Engineer: The target is a DUF1828 domain-containing protein from Pseudomonadota.

Target sequence: MMTNRTQVDLDDLIAAHEWVSCDGPFETAAYISRADGKIYWEGEGIEEELPADIEDGTLYIMVPHRREFDLGARLAIRFAADQLSGADYDQVRAIFGRRGAFARFEDLLDRRGRLQLWYDHQNQALIEALREWCEESGLELSQKRREP

Starting minibinder: NRLERFILFLEYLLEKFKKKIIRKLKEAKSEKDAREILEEEIALTMFFVSYFVDNFIEEEEKRRNQ

The predicted pose of the binder on its target:
């Protein structure tokens, strides 16, 4: 049994993923060292010293942008199938047949007392997507306990 | 939850800015130079924090009101 895959800290990756996923007025990127799992940030305002070989894909892998995960309409429809009545599910299917569906979907969930459950589900889906991405990339996603 | 992830992101961001500011202050050539560095870096830090807080709030309001 091999247990020597490089470990990447969950909190490190979540923060870097948020940084990379910024669609603001500046370019952002982040890189994971395949050797030790450290994550380096790149972008305006960030002046970290990057390893000289940061562009070598055999040594570093870029943290993915949120657009690389399909956590939108498909996730919402699956959530609705699992959590709502048949009538409400039919309404969700109709909602996602048109543009601007997400706000109406969340409005429906709010009226059903399911909005927080949906937000929790989205969070869990993101963590699972990051874990799967790590595994596909030869990394192991882990969480180190932080004590005050 | 989405708020907890946002707070975590801000913690990492502020740590990056803190390290940069401390490094630049250690490299300052005079107290006047250090003051100019600090004024610039504080303004930049506030710009980024304000941007991300505003973006987080706007996204939440948009979802809630539509």
């Amino acid at each position: 049994m091999m247990t020597n895959r490089t470990q990447v800290d969950l909190d490190d990756l979540i923060a870097a993923h948020e940084w990379v996923s910024c669609d603001g007025p500046f370019e952002t990127a982040a890189y994971i060292s395949r050797a030790d799992g450290k994550i380096y940030w790149e972008g305006e305002g960030i002046e970290e010293e990057l390893p000289a070989d940061i562009e070598d894909g055999t040594l570093y892998i870029m943290v993915p942008h949120r657009r690389e995960f399909d956590l939108g309409a498909r996730l919402a429809i699956r959530f609705a199938a699992d959590q709502l009545s048949g009538a409400d599910y039919d309404q969700v299917r109709a909602i996602f047949g048109r543009r601007g569906a997400f706000a109406r979907f969340e409005d429906l969930l709010d009226r059903r007392g399911r909005l927080q459950l949906w937000y929790d589900h989205q969070n869990q889906a993101l963590i699972e997507a990051l874990r799967e991405w790590c595994e596909e990339s030869g990394l192991e996603l882990s969480q180190k306990r932080r004590e005050p | 939850n989405r708020l907890e992830r946002f707070i975590l992101f801000l913690e990492y961001l502020l740590e990056k800015f803190k390290k940069k500011i401390i490094r630049k202050l250690k490299e300052a050539k005079s107290e006047k130079d250090a003051r100019e560095i600090l004024e610039e870096e504080i303004a930049l830090t506030m710009f980024f924090v304000s941007y991300f807080v505003d973006n987080f709030i706007e996204e939440e309001e948009k979802r809630r009101n539509q």

Analyst: Every structure and outcome here comes from a computer prediction, and none is measured.

Engineer: The first step is F17M/R23Y/Y51L. Binder F17 touches target G45, R23 forms a salt bridge with target E47, and Y51 lies along the target's G24–F26 loop, hydrogen-bonding to its backbone.

Analyst: Predicted binding is weaker, so the starting design stays the template. M17 still reaches target G45, but Y23 loses the salt bridge and L51 only grazes the loop. Either loss could be responsible.

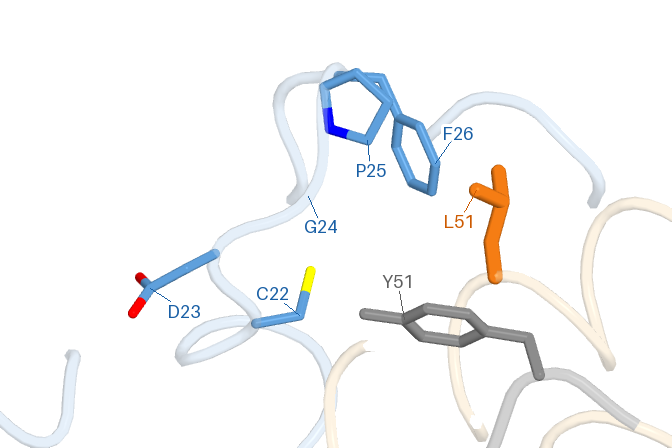
Y51L beside target C22–F26, with the old side chain gray, the new one orange and target residues blue. The close-ups each come from a single predicted structure, whose polar contacts are dashed; the text goes by what most predictions agree on, which may be fewer bonds.

Engineer: What about K24Y/Y51S/F52V? Binder K24 pairs with target E47, Y51 covers that loop, and F52 rests against target W19, C22 and F26.

Analyst: This is expected to be a weaker binder. Y24 keeps a hydrogen bond to target E47, but S51 loses the loop and V52 retains only target F26. The smaller side chains probably leave this patch underfilled, despite new salt bridges elsewhere.

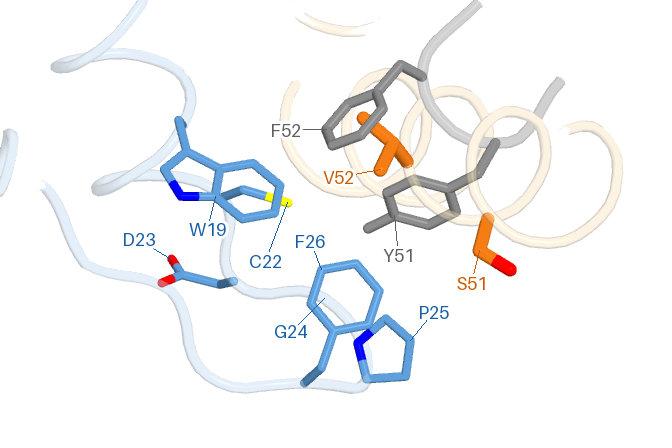
Y51S and F52V with target W19 and C22–F26.

Engineer: Next is Y12K/R23M/F48M. Binder Y12 meets target D11, D12, A15 and W41, hydrogen-bonding to D12. R23 pairs with target E47, and F48 touches target F26, E44 and G45.

Analyst: It is less likely to bind, by the model. K12 keeps the same neighbors and forms a salt bridge with target D12, while M48 shifts to target W19 and F26. M23 loses target E47, a plausible cost, though lysine may also cover the surface less well than a ring.

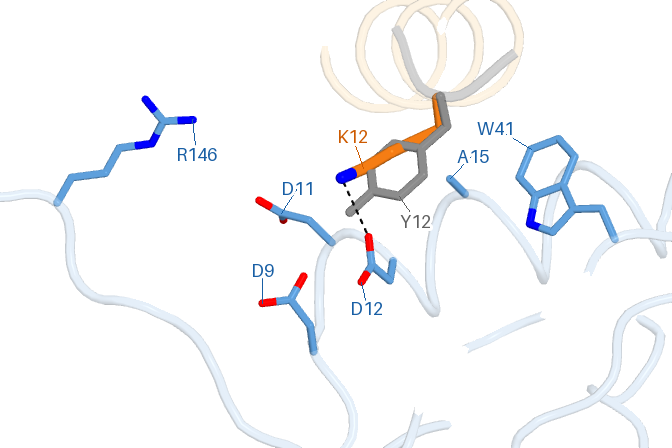
Y12K with target D11, D12, A15 and W41 among the residues drawn.

Engineer: And R5E/K24P? Binder R5 leans on target I14 and L126 and hydrogen-bonds to N123, while K24 pairs with target E47.

Analyst: Predicted binding is far weaker, and the model cannot place the binder reliably. Proline likely disrupts the first helix, and glutamate may be repelled by this acidic surface.

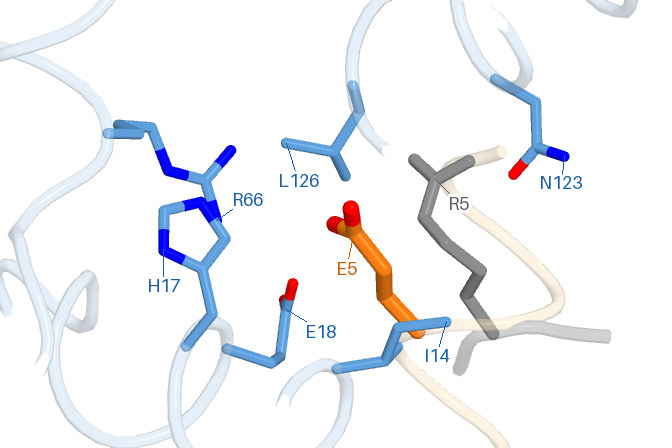
R5E laid onto the template's pose, near target I14, E18, N123 and L126.

Engineer: Then comes R5N/L44Y/E59Q/R63Y. Binder R5 sits by target I14, L126 and N123, L44 brushes target G45, E59 has no lasting contact, and R63 pairs with target E106.

Analyst: This is expected to enhance affinity, and it becomes the template. Y63 lies against target F102 and hydrogen-bonds to E106, W118 and Q122. Y44 hydrogen-bonds to target E44 and the G45 backbone. N5 keeps the bond to target N123, and Q59 skims target D23. The tyrosines may help by combining a broad ring with a bonding hydroxyl, but no single change can take the credit.

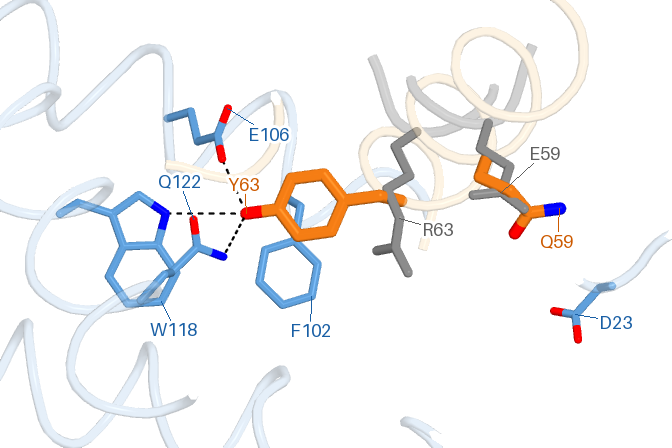
R63Y and E59Q, with the old binder laid onto the new pose, near target D23, F102, E106, W118 and Q122.

Engineer: How does N1S/F48L/E58K fare? Binder N1 lightly touches target Y119 and N123, F48 meets target F26, E44 and G45, and E58 makes no regular contact.

Analyst: It is expected to be a stronger binder and is the new template. S1 settles against target Y119, L48 keeps target F26 and E44, and binder K20 regains a hydrogen bond to the target's G45 backbone. K58 stays clear, though its positive charge may suit an acidic target.

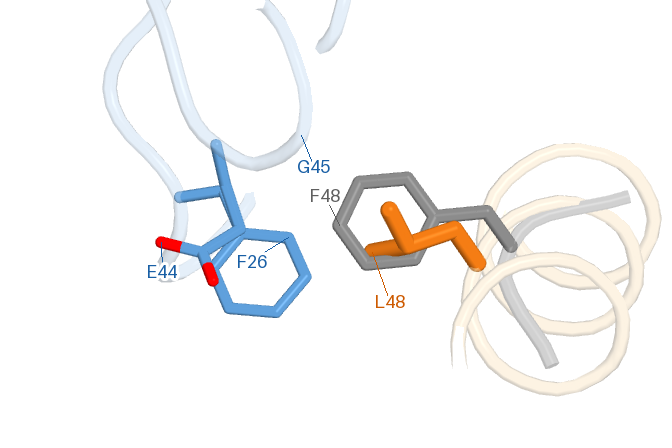
F48L with target F26, E44 and G45.

Engineer: Now F9N/Y44N/Y51G/R64H. Binder F9 nestles among target E18, W19 and W41, Y44 bonds to target E44, Y51 covers target P25 and F26, and R64 binds target A103 backbone to backbone.

Analyst: This is predicted to diminish binding sharply. N9 loses both target tryptophans, N44 disengages, G51 only brushes target C22, and H64 touches target A103 without the backbone bond. Stripping away so much aromatic surface is the likely cause, and glycine may also loosen the helix.

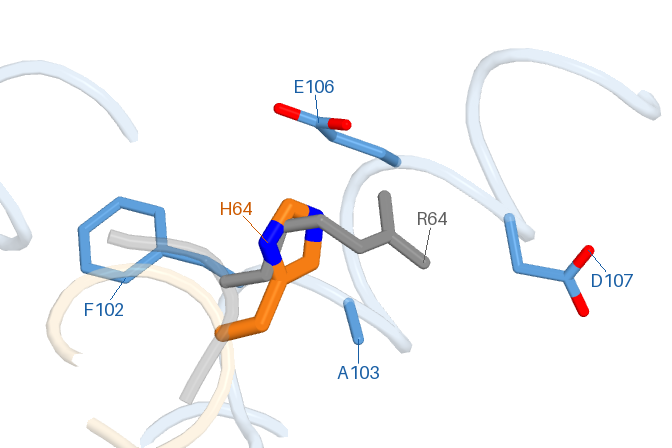
R64H with target F102, A103, E106 and D107.

Engineer: What of L8A/R64A? Binder L8 contacts target D11 and I14, and R64 rests on target A103 as well as bonding to its backbone.

Analyst: Predicted binding is weaker. A8 no longer reaches the target, and A64 keeps only the backbone bond. Alanine seems too short to supply the packing at one or both sites.

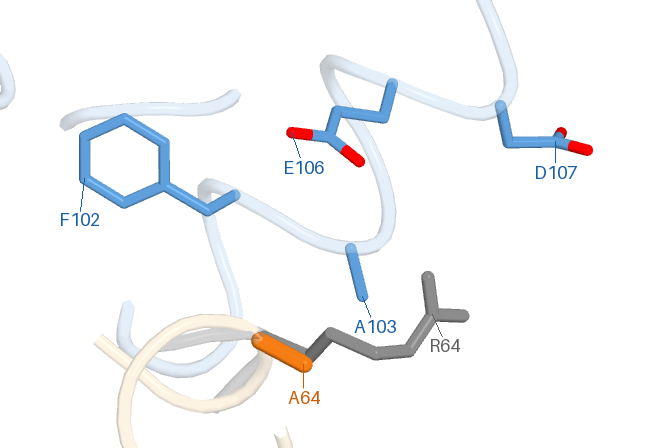
R64A with target F102, A103, E106 and D107.

Engineer: The next step is L48Y/Y63R. Binder L48 touches target F26 and E44, while Y63 lies on target F102 and bonds to E106 and Q122.

Analyst: It is expected to reduce affinity, even though Y48 adds a hydrogen bond to target E44. R63 forms a salt bridge with target E106 but gives up F102 and Q122, and binder R2 loses its bonds to target E106 and Q122. Tyrosine at 63 probably fits this partly aromatic site better than a simple charge partner.

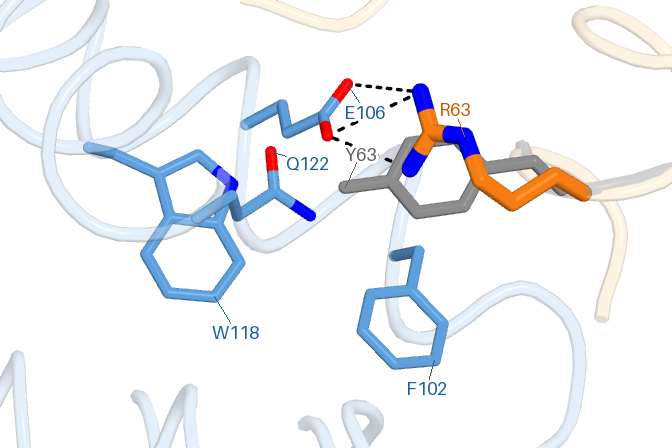
Y63R with target F102, E106, W118 and Q122.

Engineer: And R2N/R64L? Binder R2 pairs with target E106 and hydrogen-bonds to Q122, and R64 sits against target A103.

Analyst: Predicted binding is about the same, so the template stays. N2 lets go of the target, L64 keeps both the packing and the backbone bond at target A103, and binder N55 picks up target C22 and D23. Neither arginine looks essential, although that gain could mask a loss.

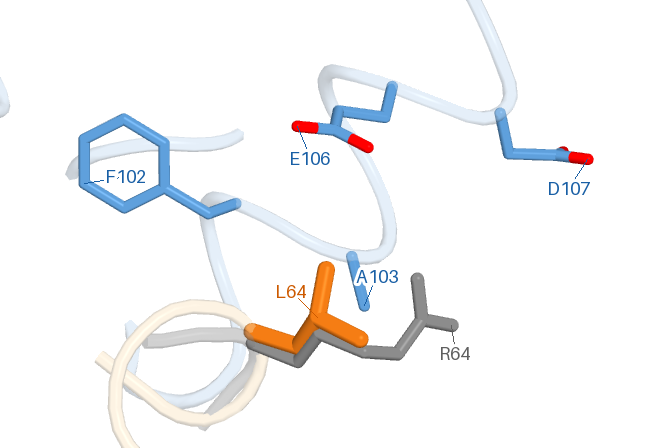
R64L with target F102, A103, E106 and D107.

Engineer: What happens with F52H/N55I? Binder F52 contacts target W19 and C22, while N55 just brushes target C22 and D23.

Analyst: The pair is predicted to boost binding and is carried forward as the template. H52 keeps a ring against target W19, I55 fits against target C22 and G24, and binder Y51 gains a hydrogen bond to the target's F26 backbone. Isoleucine may give the loop a better nonpolar surface to rest on, though the two changes are not tested apart.

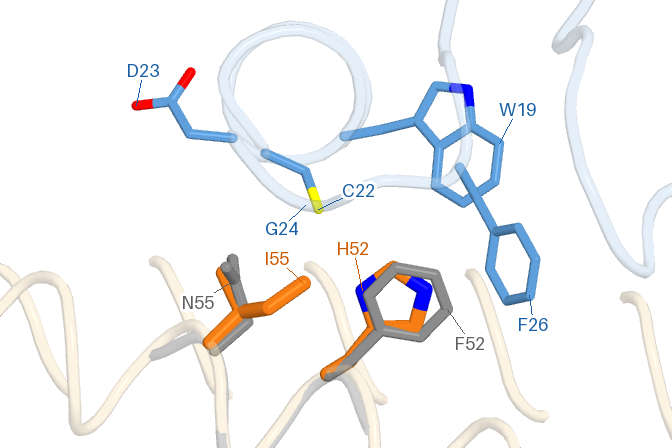
N55I and F52H with target W19, C22, D23, G24 and F26.

Engineer: Next, R2S/L8N/F9N. Binder R2 bonds to target E106 and Q122, L8 touches target D11 and I14, and F9 meets target E18, W19 and W41.

Analyst: This is far less likely to bind, by the model, which finds no convincing arrangement for the complex. Losing R2 was tolerated earlier, so suspicion falls on the asparagines, which are poor substitutes for hydrophobic side chains facing isoleucine and tryptophan.

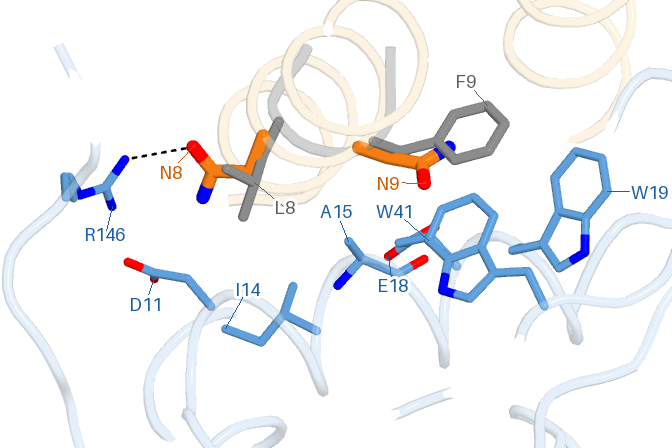
F9N and L8N with target D11, I14, E18, W19 and W41 among the residues drawn.

Engineer: How about I55V/Q59E? Binder I55 contacts target C22 and G24, and Q59 hydrogen-bonds to the target's S21 backbone.

Analyst: Expected affinity is essentially unchanged, and the template stands. V55 keeps target C22. E59 bonds to the backbone of target D23 but brings like charges together, and those effects may offset each other.

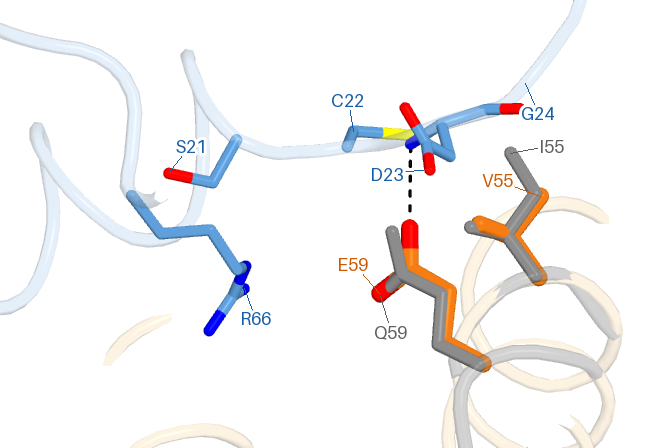
Q59E and I55V with target S21–G24 and R66.

Engineer: Then F9H/K24R/L48F/Y51F. Binder F9 sits by target E18, W19 and W41, K24 pairs with target E47, L48 touches target E44, and Y51 covers target P25 and F26, bonding to the F26 backbone.

Analyst: It is expected to be a much weaker binder, with no trustworthy placement on the target. The changes look mild, but histidine may be too polar beside the tryptophans, and F51 has no hydroxyl for the backbone bond. Their shares cannot be separated.

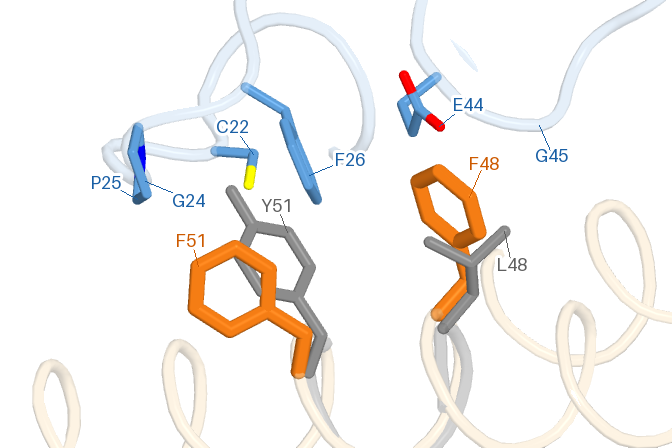
Y51F and L48F laid onto the template's pose, near target G24–F26, E44 and G45.

Engineer: What about Y51F/F56H? Binder Y51 has those same loop contacts, and F56 has no consistent target partner.

Analyst: This is predicted to diminish binding. F51 still covers target P25 and F26 but loses the hydrogen bond, and H56 only skims target E18. Binder F47 also slips off target F26, and Y44 off target G45. The hydroxyl may help hold the second helix in place, though F56H could contribute too.

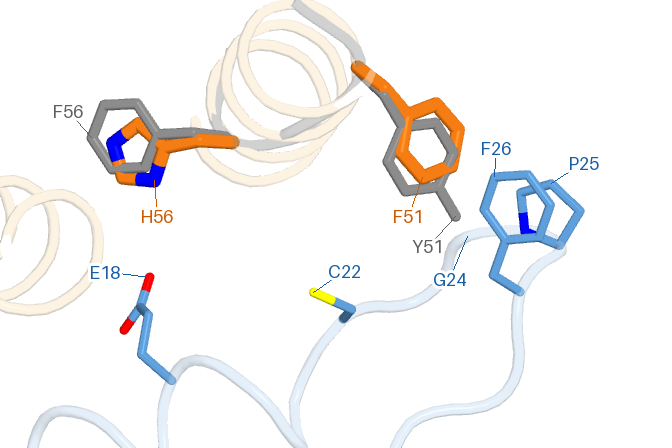
Y51F and F56H with target E18, C22 and G24–F26.

Engineer: And F17K/R23Y? Binder F17 lies against target G45, and R23 forms its salt bridge with target E47.

Analyst: Predicted binding is far weaker, and the model cannot settle on a pose. Tyrosine removes the charge pairing, but R23Y cost less in the first step, alongside F17M. That suggests position 17 needs a hydrophobic side chain, although the templates differ.

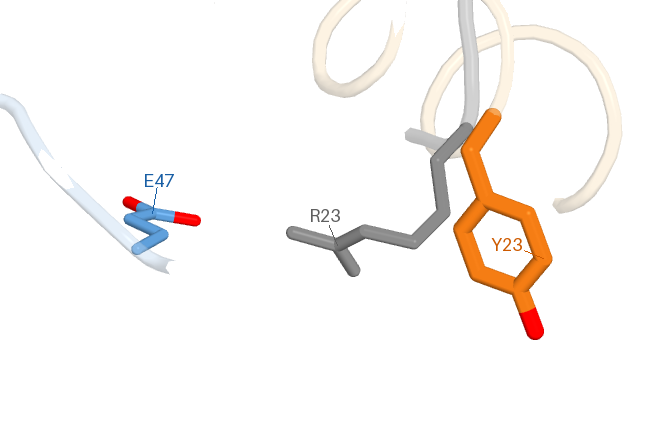
R23Y laid onto the template's pose, beside target E47.

Engineer: Which design is best overall?

Analyst: The one combining R5N/L44Y/E59Q/R63Y, N1S/F48L/E58K and F52H/N55I. Its predicted binding is far stronger than the starting design's, and the model is confident in its interface.

Final sequence: SRLENFILFLEYLLEKFKKKIIRKLKEAKSEKDAREILEEEIAYTMFLVSYHVDIFIKQEEKYRNQ

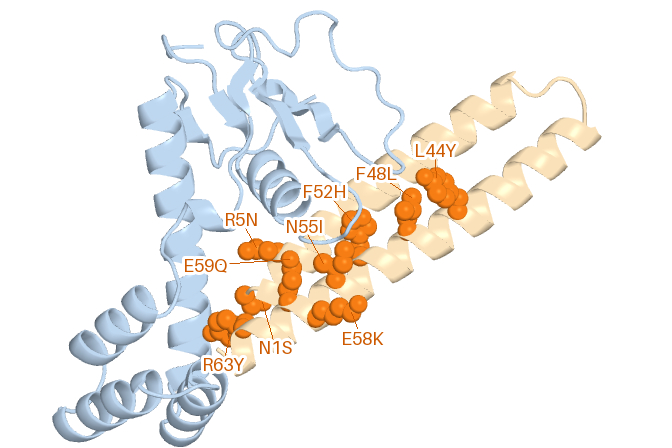
The whole final complex, target pale blue and binder pale orange, with side chains that differ from the start as orange spheres.

Engineer: So what does this target want from a binder?

Analyst: Changes always come in groups here, so each preference is an inference. On the binder's first helix, the predictions favor hydrophobic L8 against target I14, F9 against target W19 and W41, and F17 against target G45. Binder Y12 bonds to target D12, while positive K16, R23 and K24 pair with target E48 and E47.

On the second helix, they favor tyrosines that both pack and hydrogen-bond: Y44 at target E44, Y51 along target P25 and F26, and Y63 between target F102, E106 and Q122. They also favor leucine at binder 48, a ring at 52 facing target W19, and isoleucine or valine at 55 against target C22. Binder positions 2, 59 and 64 appear more tolerant.

The predictions argue against small or polar replacements at binder 8 and 9, lysine at 17, losing the charge at 23, any tested substitute for Y51, and glutamate at 5 together with proline in the helix. A new salt bridge is no guarantee of stronger predicted binding, particularly when it replaces a well-seated aromatic ring.